A tryptophan on a β-strand, with helical tyrosines nearby, gives an aromatic character to this site on the ribosomal silencing factor RsfS from Chloroflexota. Loops bearing acidic residues also contribute to the surface. The binder is a helical miniprotein of 64 residues.

Target sequence: MRLDTLELAHLLIETILDKKGSNITLLDIREQALFADYFLICEGENERQLLAMAESIRQDAKEKANLVGGPIEGDPSYGWVLIDFGDLIVHLFSPEKRRYYNLEELWGEAHTVLSMQ

Starting binder: DEELRIYRERLEKVEEFIEKVRARIAEAAGGDEEIVAALRVLLRMLERKQEYLREKIEELERAQ

A model of the two together, with the target as the first chain:
């Protein structure tokens, strides 16, 4: 059985929390009509945690939602990776690189569905 | 028809966003190479989505 996109996002938030991810933001970007419906953004403290989170996210999506996402894109050593699940894009940053890259500026005003520390 | 319209609209938005990313890369070129590298990862992902959308549109147009 396949979850809808918002259900998938909530499932993956639990995965992120289990891996001690923080500063979790779920954005509804449907009105911006970009290339997805939602962005899920969070932080991990170091390269190993970012990679572990990304691997767990891909595995949980496959095992619990029967959804095979795209490859892990980006590079944990640069403090940013992403995973493309089609209508949901997951972004993992180190805290410093999240602010430094400021990529969130690129998608403009988006509706925040959920924000947690 | 309805499906084709949705794919065409999404393709247009992807192409607009690609141009924003390319502009940001041009602004950062010659300076912060780490930001440029990150933006290029985003650009590659967007280009894959663009290609996927173009292929779907062609398939739907052939079905007519």
């Amino acid at each position: 059985m396949r979850l809808d996109t918002l259900e998938l996002a909530h499932l993956l938030i639990e995965t992120i929390l289990d891996k001690k991810g923080s500063n979790i933001t779920l954005l509804d970007i449907r009105e911006q009509a970009l290339f997805a419906d939602y962005f899920l953004i969070c932080e991990g403290e170091n390269e190993r945690q970012l990679l572990a989170m990304a691997e767990s996210i891909r595995q949980d999506a496959k095992e619990k939602a029967n959804l095979v996402g795209g490859p892990i894109e980006g590079d944990p050593s640069y403090g940013w990776v992403l995973i493309d699940f089609g209508d949901l894009i997951v972004h993992l940053f180190s805290p410093e690189k999240r602010r430094y890259y400021n990529l969130e500026e690129l998608w403009g005003e988006a509706h925040t569905v959920l924000s947690m520390q | 028809d309805e499906e084709l319209r949705i794919y065409r609209e999404r393709l247009e938005k992807v192409e607009e966003f690609i141009e924003k990313v390319r502009a940001r890369i041009a602004e950062a070129a010659g300076g912060d190479e780490e930001i440029v590298a990150a933006l290029r990862v985003l650009l590659r992902m967007l280009e894959r989505k663009q290609e996927y959308l173009r292929e779907k549109i062609e398939e739907l147009e052939r079905a007519q």

All structures and effects described here come from computation, and none from experiment. Each variant is compared with the reference, the best design up to that point. Substitutions are always in the binder.

## Position 48

What happens when R48Y puts an aromatic ring on the second helix?

Prediction: Binding is predicted to diminish. R48 forms a salt bridge with target E73, which uncharged tyrosine cannot reproduce. That loss is a plausible cause, but the variant has no reliable pose to confirm it.

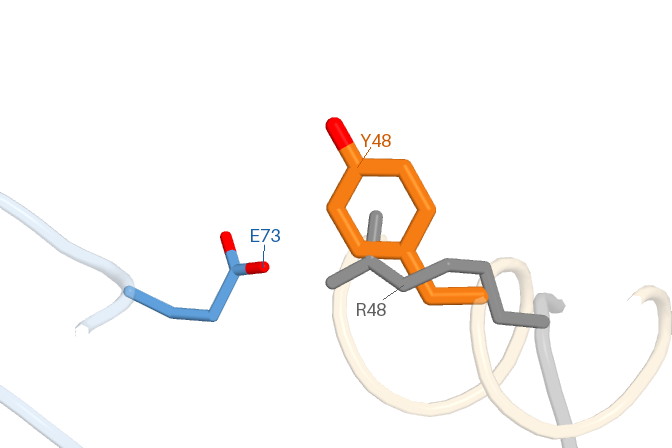
R48Y beside target E73, with the old side chain gray, the new one orange and target residues blue. Each close-up shows one of several predicted models, with close polar atoms joined by dashes; the description keeps to bonds found in a majority of the models.

## Position 24

How does R24V, on the first helix, affect binding?

Prediction: The predicted effect is negative. R24 donates a hydrogen bond to the backbone of target Y101, whereas valine's short side chain has no donor. The variant's placement is uncertain, so its contacts are unknown.

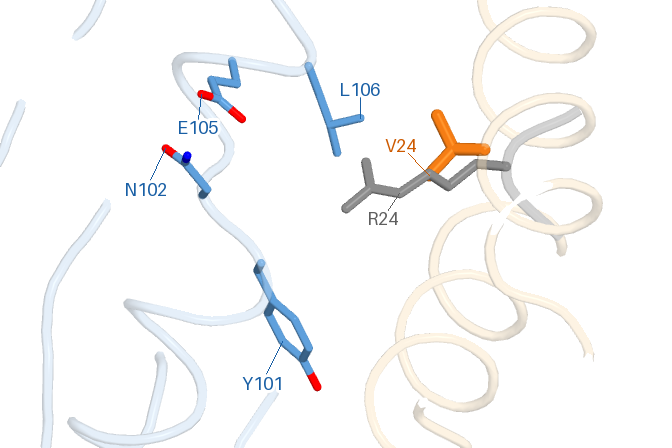
R24V with target Y101, N102, E105 and L106.

## Positions 45 and 49

What does M45I+K49V do to the second helix's grip?

Prediction: Predicted affinity decreases. In the reference, both residues lie against target F35, and K49 also pairs with target D84 and hydrogen-bonds to the G86 backbone. The β-branched replacements offer less reach and no charge, but the model cannot place this variant confidently, and neither substitution can be blamed alone.

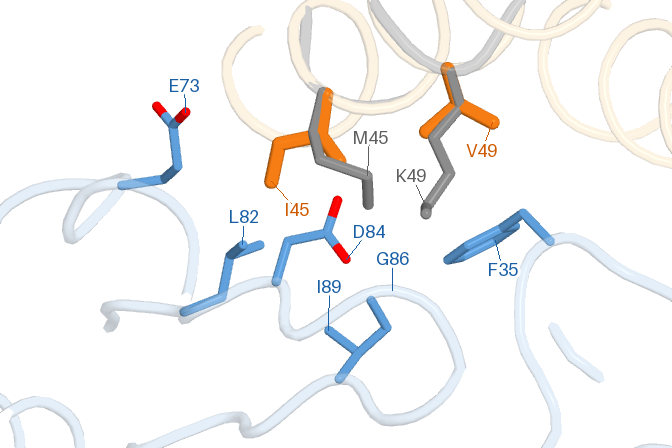
M45I+K49V laid onto the reference pose, near target F35, D84 and G86.

## Position 38

What follows when A38G removes a methyl group from the second helix?

Prediction: This is predicted to be beneficial. A38 rests against target W80 and Y101, while glycine only grazes them. Binder I35 now reaches target K97 and makes a backbone hydrogen bond to Y101, and binder L39 also meets Y101.

The missing methyl may let the helix settle closer, outweighing the loss of binder R10's salt bridge to target D37 and binder F17's contacts with target F35 and L106. A38G enters the reference.

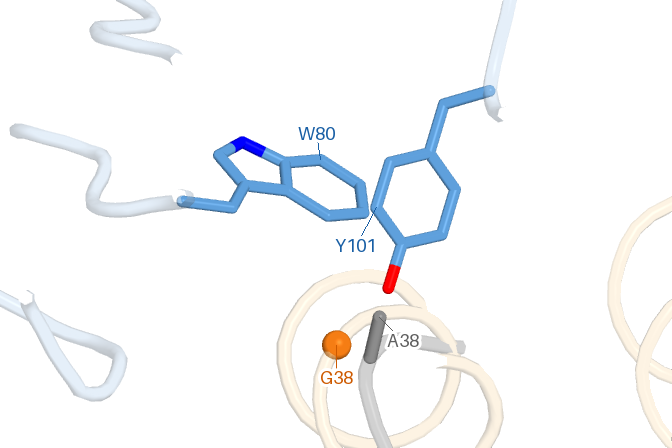
A38G beside target W80 and Y101.

## Position 45

What is the effect of exchanging a flexible chain for a ring with M45F?

Prediction: It is predicted to be very harmful. M45 now nestles against target F35, L82 and I89. Methionine may adapt to this hydrophobic patch better than a rigid ring does, although no dependable pose emerges to test the idea.

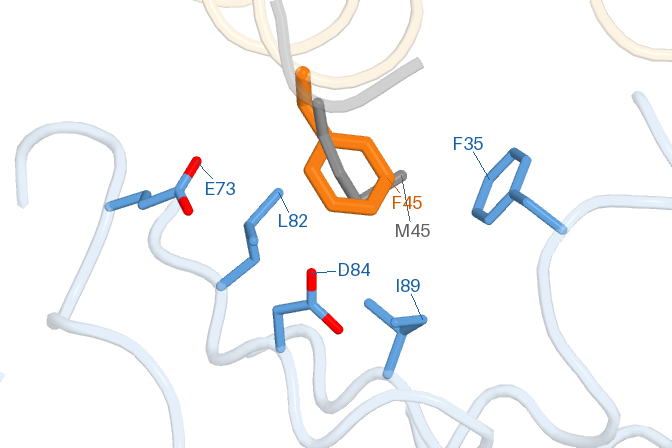
M45F with target F35, L82 and I89.

## Position 48 and leucine

How does an aliphatic side chain, R48L, fare here?

Prediction: Predicted affinity decreases sharply. In this reference, R48 bridges to both E73 and D84 of the target. The leucine variant's pose is unresolved, but together with R48Y it suggests that this acidic spot prefers a positive charge.

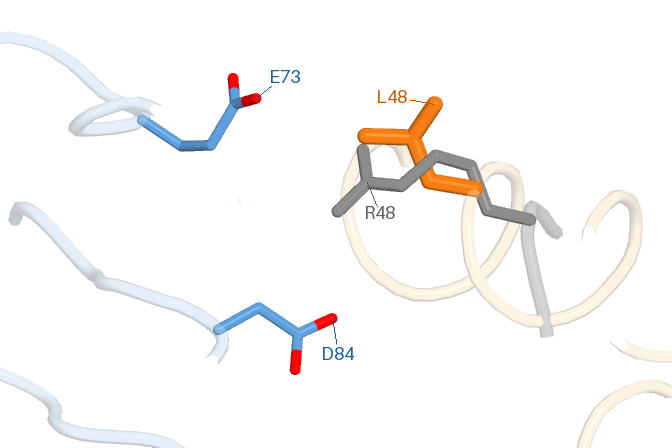
R48L near target E73 and D84.

## Position 41

What does the polar substitution V41N do in the second helix?

Prediction: It is predicted to be neutral. Valine touches target E73, G74 and L82, while asparagine keeps only E73. The lost packing apparently matters little, and the reference retains valine.

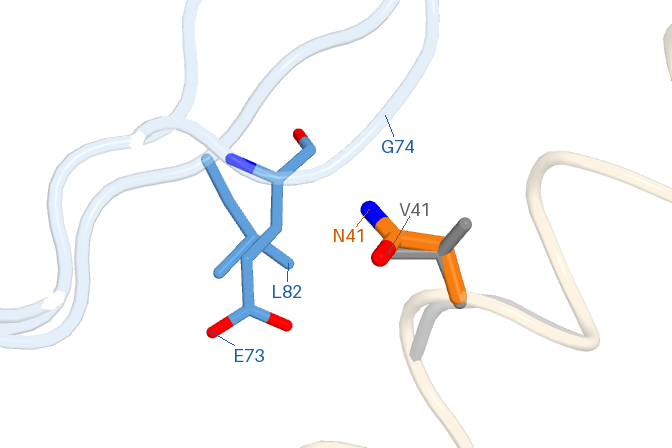
V41N with target E73, G74 and L82.

## Position 39

How does the interface respond to the larger side chain of L39W?

Prediction: The substitution is predicted to boost binding greatly. Like leucine, tryptophan lies against target Y101, and its broad ring probably covers that tyrosine more fully. Binder K20 also gains contact with target L106, and binder L42 with target W107, while binder M45 leaves target L82. L39W is carried forward.

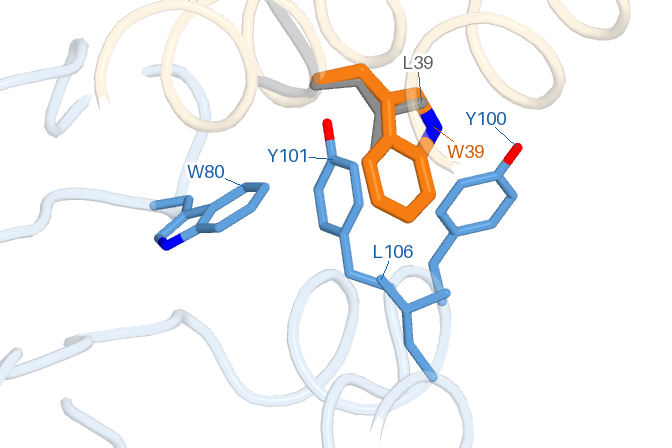
L39W among target W80, Y100, Y101 and L106.

## Position 35

What does I35F do near the start of the second helix?

Prediction: The predicted effect is negative. Isoleucine fits against target K97, Y100 and Y101. Phenylalanine keeps the first two and the backbone hydrogen bond to Y101, but stops packing on that residue, and binder E34 loses its own backbone bond to Y101. The ring's shape may suit this spot less well.

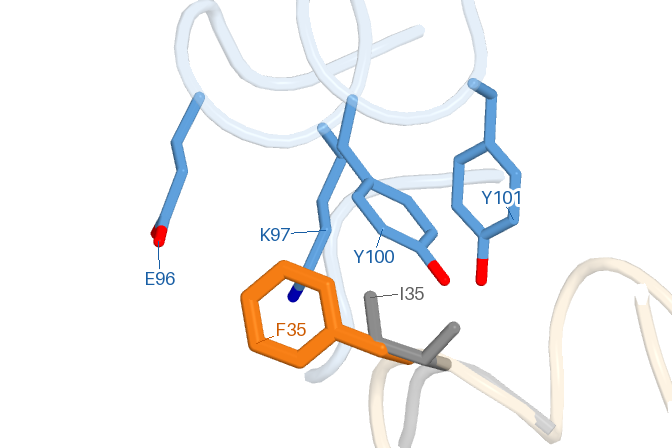
I35F with target K97, Y100 and Y101.

## Position 37

What comes of adding an amide to the second helix with A37N?

Prediction: The change is predicted to be deleterious. Alanine sits against target Y78, whereas asparagine finds no lasting partner. Binder E34 gains a backbone hydrogen bond to Y78 but loses its bonds to target K97 and Y101, and binder I35 leaves K97. A small nonpolar residue seems to seat the helix better.

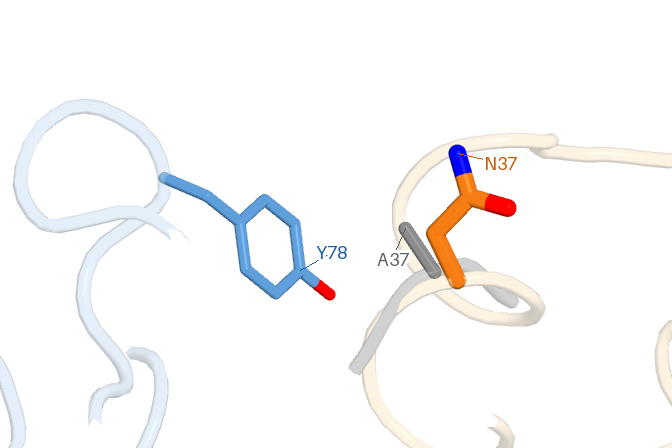
A37N beside target Y78.

## Positions 17 and 34

What happens when F17K+E34V alters both helices?

Prediction: Predicted affinity increases. F17 touches target A33, L106 and W107. Lysine keeps W107, hydrogen-bonds to the L106 backbone and forms a salt bridge with target E109. Binder V34 retains the Y78 packing and Y101 backbone bond of E34, giving up the salt bridge to target K97.

Binder I6 now meets target Q32 and F35, and binder R10 pairs with target D37 again, while binder V14, M45 and L46 leave F35. Lysine seems well suited to a spot that is both aromatic and acidic, but neither substitution is tested alone. Both join the reference.

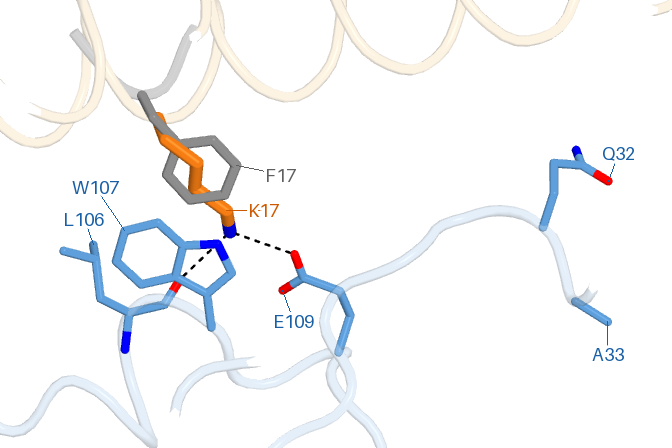
F17K with target A33, L106, W107 and E109.

## Positions 35 and 42

How does the aromatic pair I35F+L42Y perform?

Prediction: The pair is predicted to diminish binding severely. In the reference, I35 lies against target K97, Y100 and Y101, and L42 against target W80 and W107. Crowding is possible, but the variant yields no trustworthy pose, and this result cannot separate the substitutions.

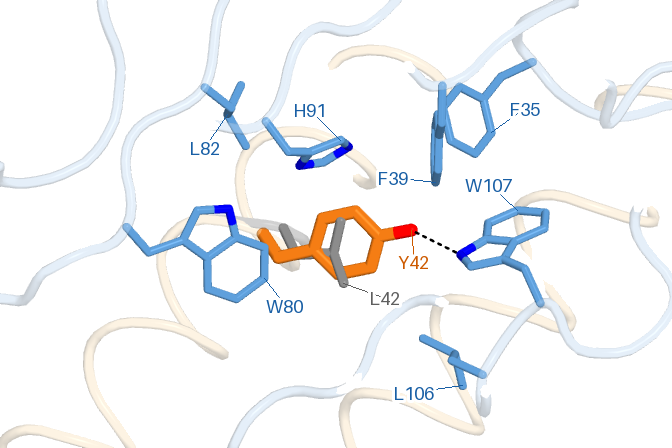
L42Y with target W80, H91 and W107.

## Position 42

What does L42Y do by itself?

Prediction: The predicted effect is strongly negative. Tyrosine keeps target W80, reaches H91 and hydrogen-bonds to W107 instead of packing on it. The binder shifts, gaining contacts with target L34, F35 and W80 but losing those of binder I6 and the salt bridge from binder R10. Tyrosine probably needs more room than these tryptophans allow in the reference pose.

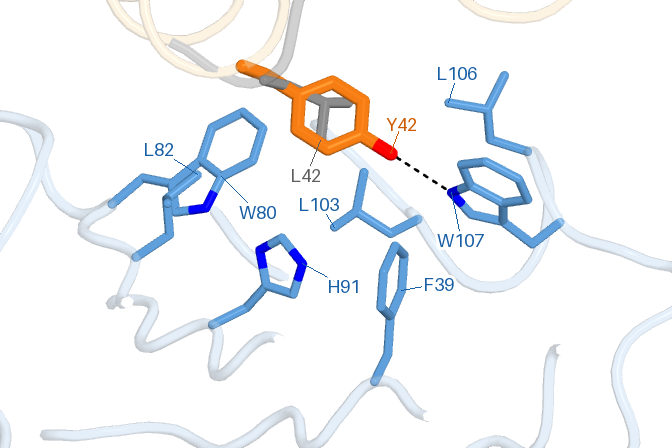
L42Y among target F39, W80, H91 and W107.

## Position 17

What is the effect of K17P within the first helix?

Prediction: It is predicted to be harmful. Proline touches target F35 and W107 but lacks lysine's bonds to target L106 and E109, and it tends to distort helices. The pose moves: binder W39 and M45 gain packing, while binder I6 loses its contacts and binder L42 leaves W107.

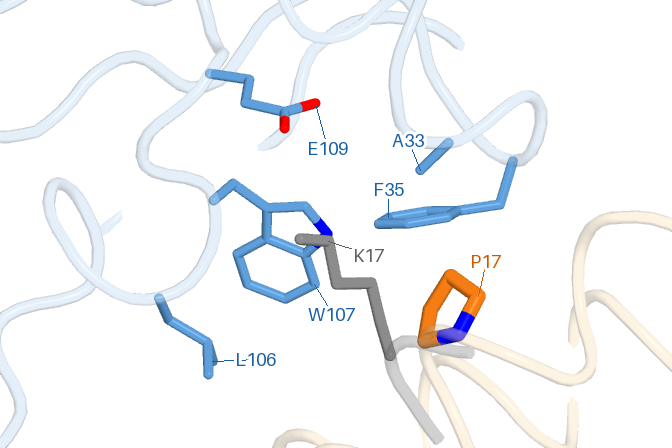
K17P with target F35, L106, W107 and E109.

## Position 51

What does shortening an acidic side chain with E51D do?

Prediction: The substitution is predicted to be harmless, with no gain either. Neither residue on this stretch of the second helix holds a steady contact with the target. Binder I6 loses touch with target Q32, to no evident effect, and the reference stays as it is.

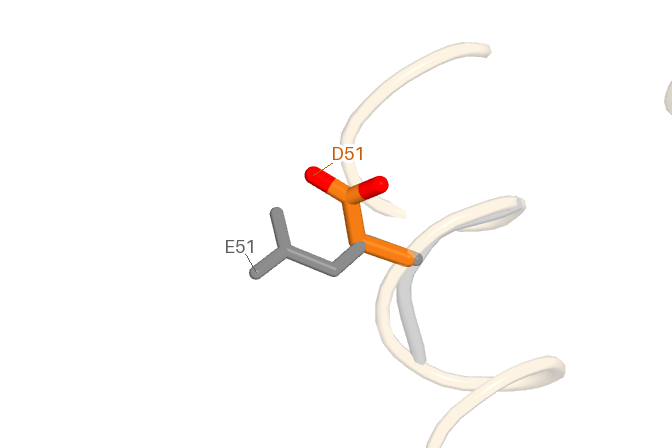
E51D, with no target residue close enough to be drawn.

## Positions 17 and 35

How does K17Q+I35F compare with the reference?

Prediction: Predicted affinity decreases greatly. Glutamine hydrogen-bonds to target W107 and the Q32 backbone and packs on target F35 and W107, but loses lysine's links to L106 and E109. The binder's new phenylalanine keeps all of isoleucine's partners.

The pose shifts, bringing the first helix onto target L34 at the expense of binder I6's packing and R10's salt bridge. The lost charge may contribute, but K17Q is not tested alone.

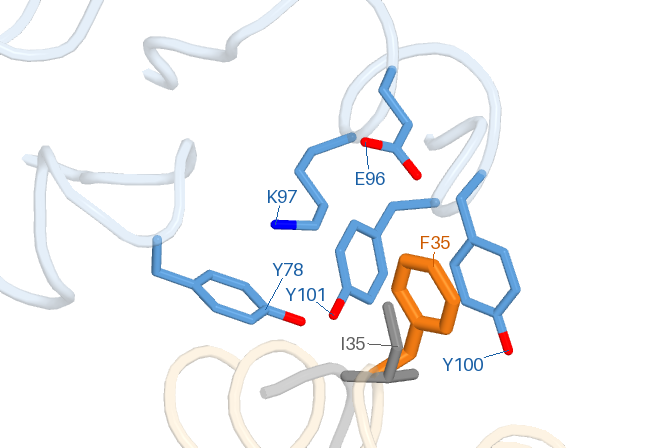
I35F with target Y78, K97, Y100 and Y101.

## Position 35 in a new setting

What does I35F do alone, now that the reference carries K17 and V34?

Prediction: It is predicted to be highly deleterious. Phenylalanine keeps target K97, Y100 and the backbone bond to Y101, but loses the packing on Y101. Binder W39 gains target Y100, while binder A37 leaves target Y78 and binder I6 leaves target Q32. Every variant with this ring does worse, even when Y101 packing survives, which suggests a broader mismatch of shape.

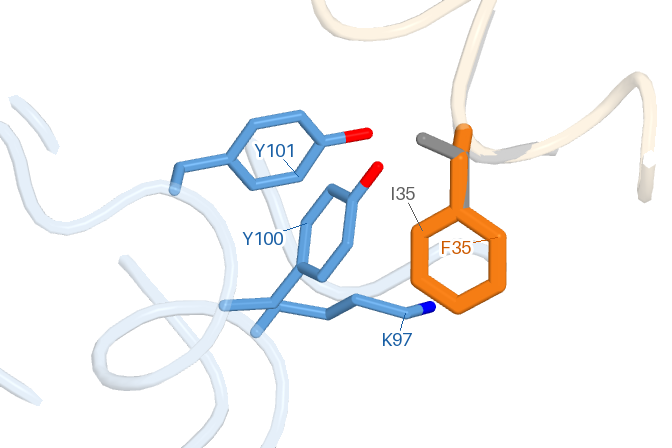
I35F beside target K97, Y100 and Y101.

## What the target favors

The best design is F17K+E34V+A38G+L39W. Its predicted affinity is far greater than that of the starting binder, and its interface is modelled with confidence.

Final binder: DEELRIYRERLEKVEEKIEKVRARIAEAAGGDEVIVAGWRVLLRMLERKQEYLREKIEELERAQ

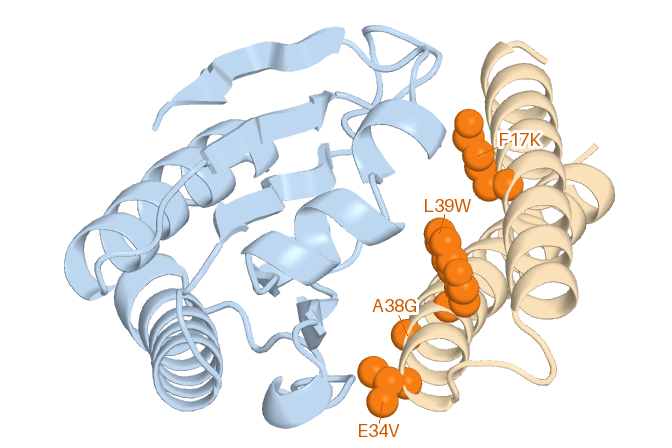
The final complex, with the target pale blue, the binder pale orange and the side chains changed from the start as orange spheres.

The predictions favor a second helix fitted closely to the target's aromatic residues. That means glycine at binder position 38, a broad tryptophan at 39 against target Y101 and L106, and small A37 against target Y78. Aliphatic side chains suit the neighboring spots: binder I35 by target K97, Y100 and Y101, L42 by target W80 and W107, and flexible M45 by target F39 and I89.

Around this core, the predictions favor positive charges facing the target's acids: binder R48 with E73 and D84, and binder K17 with E109, though K17's gain comes jointly with V34. Binder R10 and K49 both pair with target D37 in the final model. Binder positions 41 and 51 tolerate the substitutions tried.

The changes to avoid, by these predictions, are aromatic rings at binder positions 35, 42 and 45, an uncharged residue at 48, asparagine at 37, proline at 17, valine at 24 and the pair M45I+K49V.